User: How does this starting minibinder sit on its target, a putative TrkA-C domain protein from Acidimicrobiales?

Starting design: SKLNKPLSLKSRMGVARALAKILDISEEDAEKMLDVLEKAYEKYGSEEKLKALLKQVVKMAQGEDGKFDAEKLEAYANQ

Target: MGRVSESELPGVGARFDFTTDNGEQLGVVVHRTGRRDVAFYDKDDPDACRAMVHLEEHEARDLAELLGGGRLSDEVARLRHQVAGITLDWLTVEPGSAWAGVTLRESEVRSETGVSIVAIIRDGEASPSPGPDDLFEVGATVFAVGMPDGLEVLSERLSS

Predicted structure:
Amino acid sequence: MGRVSESELPGVGARFDFTTDNGEQLGVVVHRTGRRDVAFYDKDDPDACRAMVHLEEHEARDLAELLGGGRLSDEVARLRHQVAGITLDWLTVEPGSAWAGVTLRESEVRSETGVSIVAIIRDGEASPSPGPDDLFEVGATVFAVGMPDGLEVLSERLSS
Amino acid sequence: SKLNKPLSLKSRMGVARALAKILDISEEDAEKMLDVLEKAYEKYGSEEKLKALLKQVVKMAQGEDGKFDAEKLEAYANQ
């Protein structure tokens, strides 16, 4: 949040202040109990609270869904529509692989395949969310998520 | 080779976190999904059956209301 500031309220919780692009100001107090207070302030007088709403924790979740959840739900629905047909696979790095001993950066695996590498696993130990300097080690299992076409390319690279 | 050893607890947690982030589901649900996938991988051995299960797992993670149903997934995997 580019315009959010946070203040601690000892014994109460935390206060967040948010200013809209139009200069409108609101404050949110998140209590340690999970309750939220939402205050709307006068645009021309930041000390003048125009309205205050007291929310129980579940009401705050409901409001969050209404405010961003619709947009978040739309974003999630769009992502899930984009990932219709997405699958997961475990792929072994074979000794003859062109990518054996190659870093993720050098392989350009994401741009070449569109596949997300969840982890590289060897002997029951995983390197989750591997970084660009991690290697496709021979014998390792690459746990990946992507479209079938992308996973097929990845499989070809890891096997030959 | 394939997942021929159980993942250590630390490794399972890390993989579950990565999977949860990629699929936008809870870590708890990702752990349950990972358990089902590991059992299915061990049980089937067939690429076609595993792929069908993986598609169903992703479909359940996508949920119509954006919520993952771990109990439904477990029931499906035990068929």

Expert: The 79-residue binder has no reliably predicted position on the target. All structures and binding effects here are computed rather than measured.

User: What do the binder substitutions K2->P and K21->R do?

Expert: Together they are predicted to boost binding, so this becomes the parent sequence on which the next step builds. The binder now docks, with loop residue P2 against target W90 and T141, and R21 in helix 1 hydrogen bonding to target S129. Either substitution could be responsible.

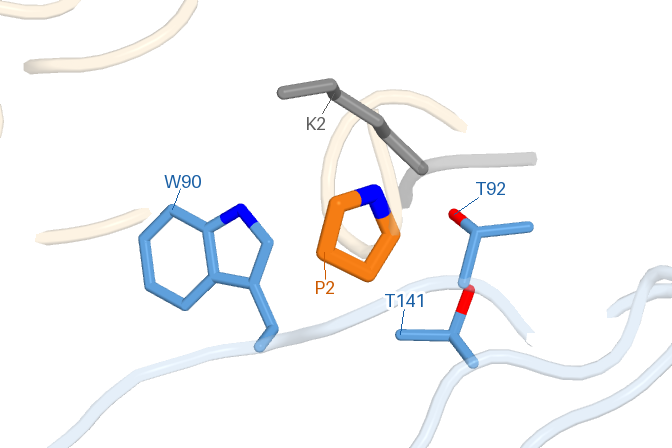
K2->P near target W90, T92 and T141, with the old side chain gray, the new one orange and target residues blue. In every panel, a dashed line is a polar contact in that particular model; the text follows the consensus of the predictions, so the two can differ.

User: What about L3->F with Q62->N?

Expert: This pair is predicted to boost binding and is kept. The binder shifts, loop position 3 leaves target W90, and position 62 in helix 3 trades a hydrogen bond to target H81's backbone for a glancing contact with I86. These contacts do not explain the gain.

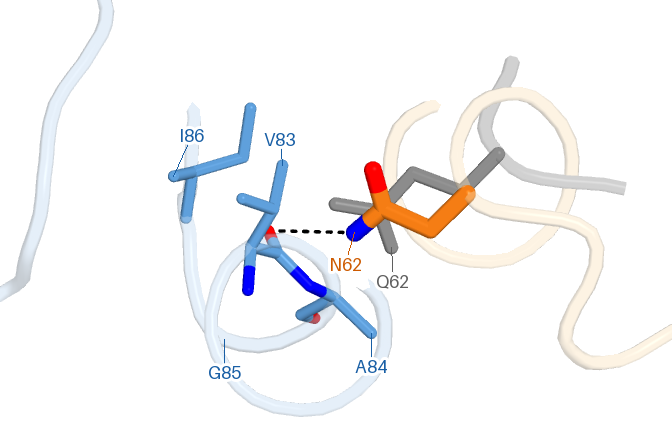
Q62->N near target V83 to I86, with the old binder overlaid on the new pose.

User: And Y44->G?

Expert: It is predicted to boost binding and joins the parent sequence. Neither loop residue steadily contacts the target, so glycine's flexibility may act indirectly. Binder K51 and L54 gain contact with target D89, while binder R21 loses its hydrogen bond.

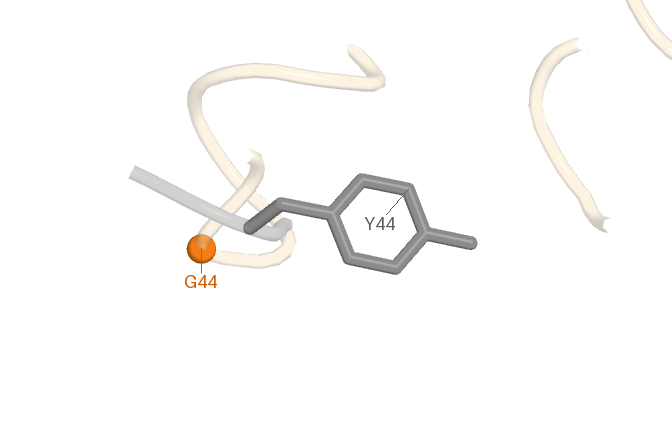
Y44->G, with the old binder overlaid on the new pose and no target residue nearby.

User: How do S11->Y and L50->E fare?

Expert: They are predicted to diminish binding and are dropped. In helix 1, S11 hydrogen bonds to target E125 and the A126 backbone, whereas tyrosine only rests against them. In helix 3, charged E50 gives up most of leucine's contact with target W90. Either loss could matter, and the binder also shifts.

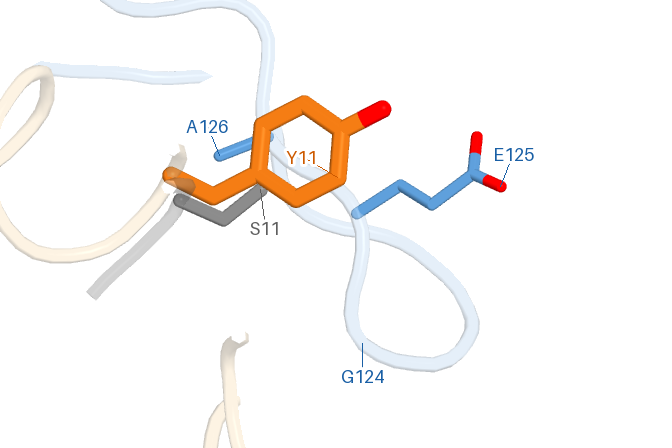
S11->Y beside target G124, E125 and A126.

User: What happens with P2->T?

Expert: Threonine is predicted to diminish binding, so proline stays. Its contacts with target W90, T141 and F143 vanish in the variant, suggesting that its rigid, nonpolar ring suits this aromatic patch.

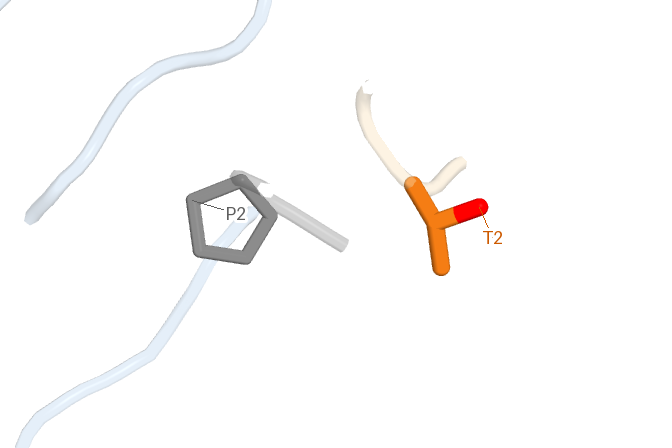
P2->T, with the old binder overlaid on the new pose and no target residue nearby.

User: And L9->S with E27->K?

Expert: Predicted binding is about the same, and neither is kept. L9 in helix 1 only grazes the target, so serine loses little. In helix 2, K27 forfeits a salt bridge to target R36, but also ends a like-charge encounter with target E57, which may compensate.

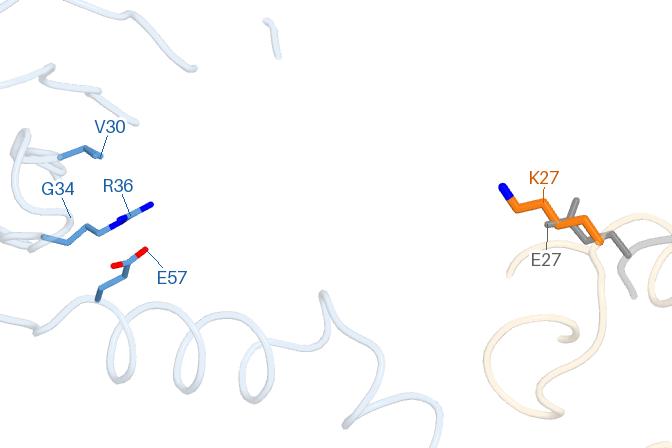
E27->K with target G34, R36 and E57.

User: What does A18->Y do?

Expert: It is predicted to diminish binding sharply and is discarded. Alanine in helix 1 lightly touches target V118, P128 and S129, while the variant cannot be placed reliably. There is probably too little room for an aromatic ring.

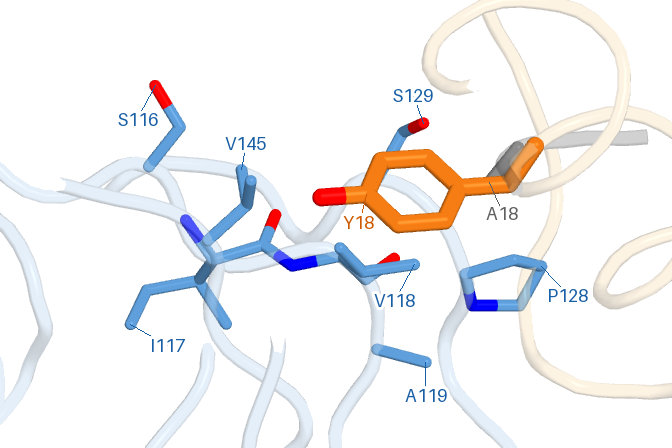
A18->Y overlaid on the earlier pose, near target V118, P128 and S129.

User: How about V15->E and L50->I?

Expert: This step is predicted to diminish binding greatly, so the parent sequence stands. Binder V15 in helix 1 and L50 lie against target F143 and W90 respectively, but the variant has no dependable docking. Burying a charge is a plausible cause, though isoleucine's shape may contribute.

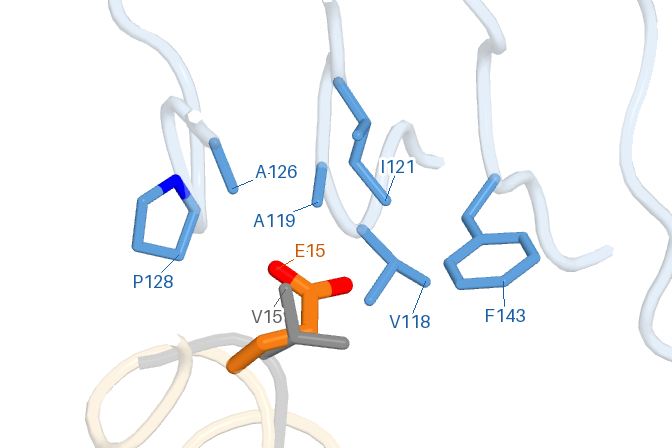
V15->E overlaid on the earlier pose, near target I121, A126 and F143.

User: What comes of I22->Q with V58->S?

Expert: The combination is predicted to boost binding and carries forward. Q22 in helix 1 keeps contact with target V118 but leaves V145. S58 in helix 3 stays against target T87 and adds a hydrogen bond to the L88 backbone. As the binder shifts, its N62 also bonds to target I86's backbone. Small polar groups may suit this strand's exposed backbone, although neither substitution is tested alone.

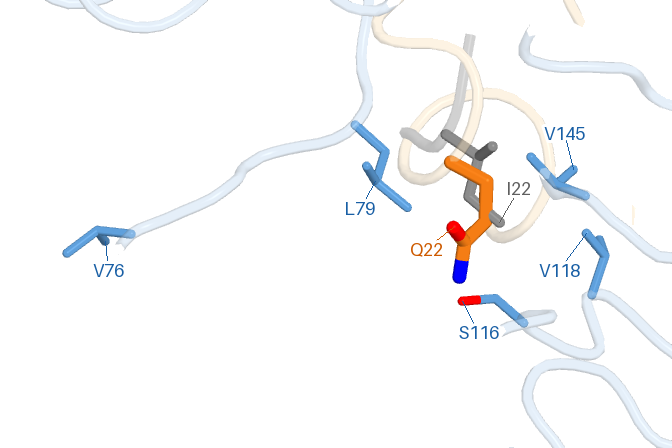
I22->Q near target S116, V118 and V145.

User: And S11->T, D24->E and S58->I together?

Expert: They are predicted to diminish binding severely, and none is retained. No reliable placement remains. Both binder serines hydrogen bond to target backbone, which branched replacements might obstruct, while loop residue D24 only brushes target R80 and H81. The individual effects cannot be separated.

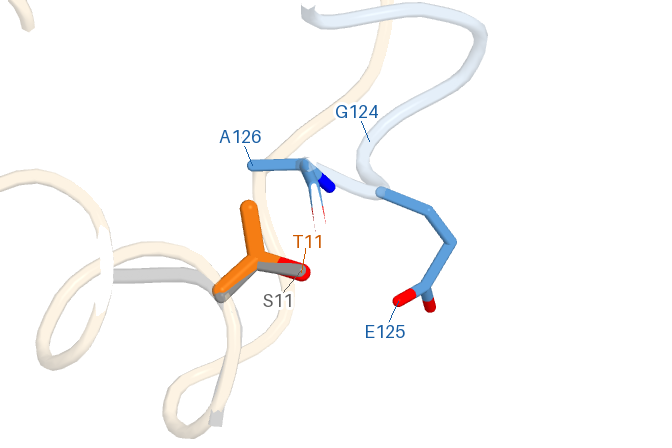
S11->T overlaid on the earlier pose, beside target G124, E125 and A126.

User: What about L19->M with K51->L?

Expert: These are predicted to diminish binding steeply and are dropped. In helix 1, M19 scarcely reaches target L88 and V118, where leucine rests. In helix 3, L51 still touches target W90, but cannot supply lysine's salt bridge to target D89 or its hydrogen bond to the W90 backbone. Both losses may count.

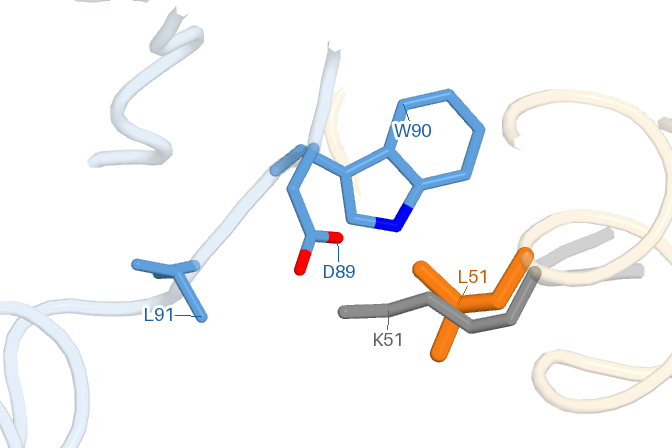
K51->L beside target D89, W90 and L91.

User: How does Q22->Y fare?

Expert: Tyrosine is predicted to boost binding and enters the parent sequence. It keeps the contact with target V118 and adds S116, so its broad ring may cover more of that strand.

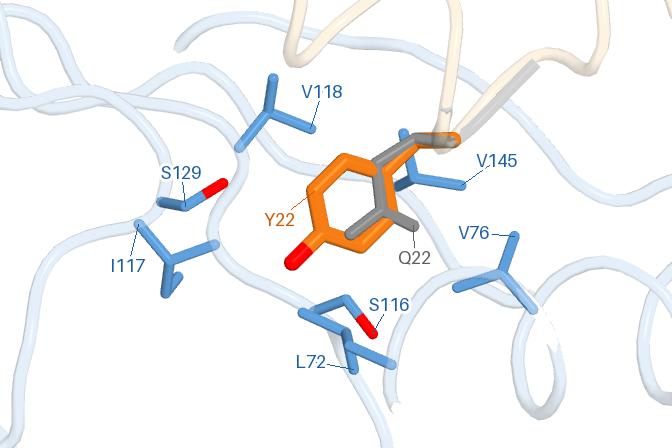
Q22->Y near target S116 and V118, with the old binder overlaid on the new pose.

User: And L19->F with L54->F?

Expert: The pair is predicted to diminish binding, so both leucines stay. F19 and helix 3's F54 each add contact with target F143, but the binder shifts and its V15 loses target I121 and F143. The larger rings may crowd out existing packing.

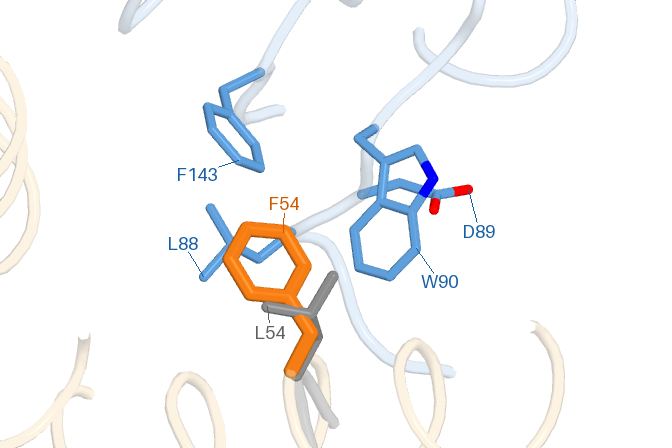
L54->F near target L88, W90 and F143, with the old binder overlaid on the new pose.

User: What do V15->S and K51->D do?

Expert: They are predicted to diminish binding drastically and are set aside. The variant has no trustworthy docking. Serine offers less nonpolar surface to target I121 and F143, and aspartate could repel target D89, lysine's salt-bridge partner. Either might explain the result.

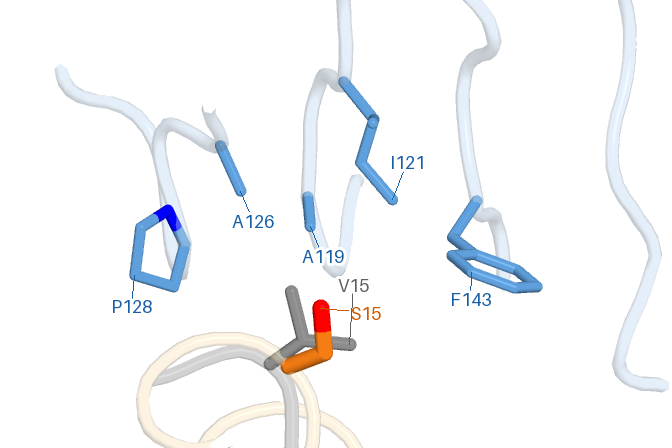
V15->S overlaid on the earlier pose, near target I121 and F143.

User: And E31->L?

Expert: It is predicted to leave binding essentially unchanged and is not adopted. Glutamate in helix 2 only skims target R32 and leucine makes no lasting contact, which suggests a peripheral position.

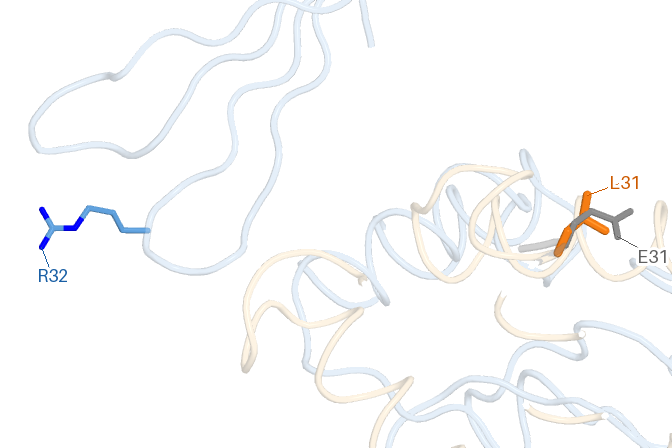
E31->L near target R32.

User: What happens with V15->I, Y22->Q and A61->L?

Expert: This step is predicted to boost binding, and all three are kept. Binder I15 adds target A126 to its contacts with I121 and F143. L61 in helix 3 reaches target I86, which alanine does not. Binder Q22 trades contact with target S116 for a hydrogen bond to the I117 backbone. Fuller nonpolar packing may drive the gain, since tyrosine outperforms glutamine when compared alone earlier.

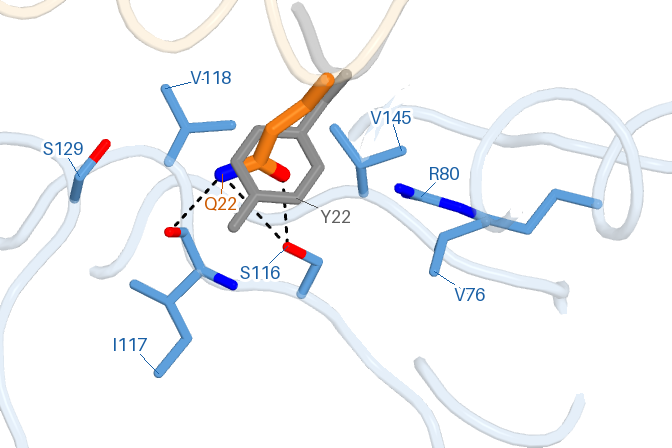
Y22->Q near target S116, I117 and V118.

User: How about L54->V?

Expert: Valine is predicted to diminish binding, so leucine remains. The shorter side chain retains target L88 and W90 but loses D89 and F143, and binder Q22 loses its hydrogen bond. Considering the phenylalanine variant too, leucine's size seems to fit best.

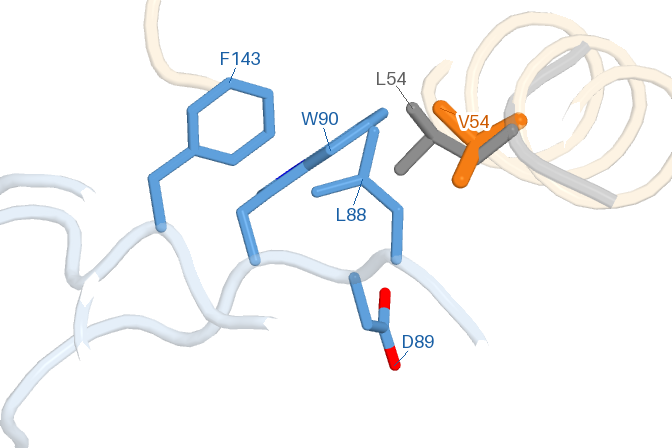
L54->V among target L88, D89, W90 and F143.

User: And N62->E?

Expert: It is predicted to diminish binding and is not kept. Glutamate still touches target G85 but loses asparagine's packing and backbone hydrogen bond with target I86. A short, neutral amide probably matches that backbone better.

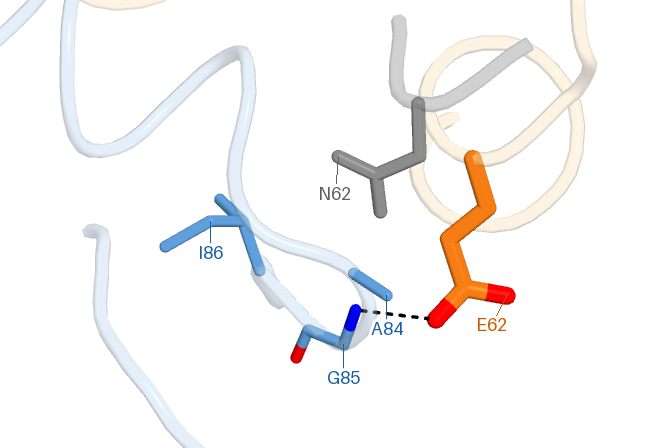
N62->E beside target A84, G85 and I86.

User: Which design is best overall, and what does this target want?

Expert: The best carries K2->P, L3->F, V15->I, K21->R, I22->Q, Y44->G, V58->S, A61->L and Q62->N. Together they are predicted to boost binding greatly over the start, with a confidently modelled interface.

Final design: SPFNKPLSLKSRMGIARALARQLDISEEDAEKMLDVLEKAYEKGGSEEKLKALLKQVSKMLNGEDGKFDAEKLEAYANQ

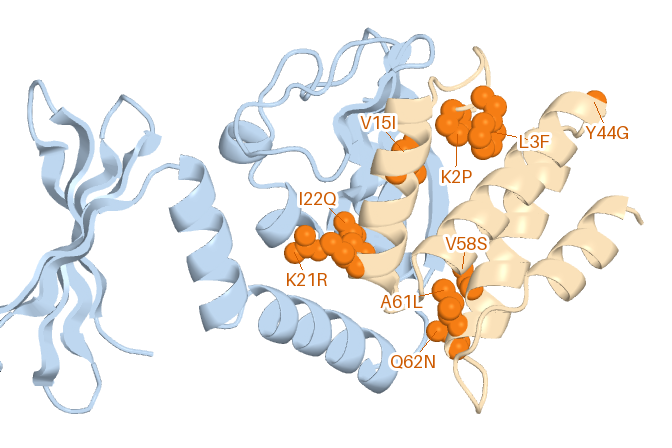
The final complex, with the target pale blue, the binder pale orange and side chains that differ from the start as orange spheres.

The predictions favor a binder that covers the target's strands with moderately sized nonpolar side chains from helices 1 and 3. Binder I15 and L19 meet the patch of target V118, I121 and F143, while binder L50, L54 and L61 line target W90, L88 and I86. Proline at binder position 2 also meets target W90, and a small residue suits binder position 18.

Around that core, they favor precise polar partners: binder K51 for target D89, and binder S11, S58 and N62 for the backbone of target A126, L88 and I86 respectively. Binder position 22 accommodates glutamine or tyrosine.

They disfavor tyrosine at binder position 18, threonine at 2, valine at 54 and glutamate at 62. Combined substitutions also argue, less directly, against polar residues at 15, losing lysine at 51, enlarging the serines at 11 and 58, and placing phenylalanine at both 19 and 54.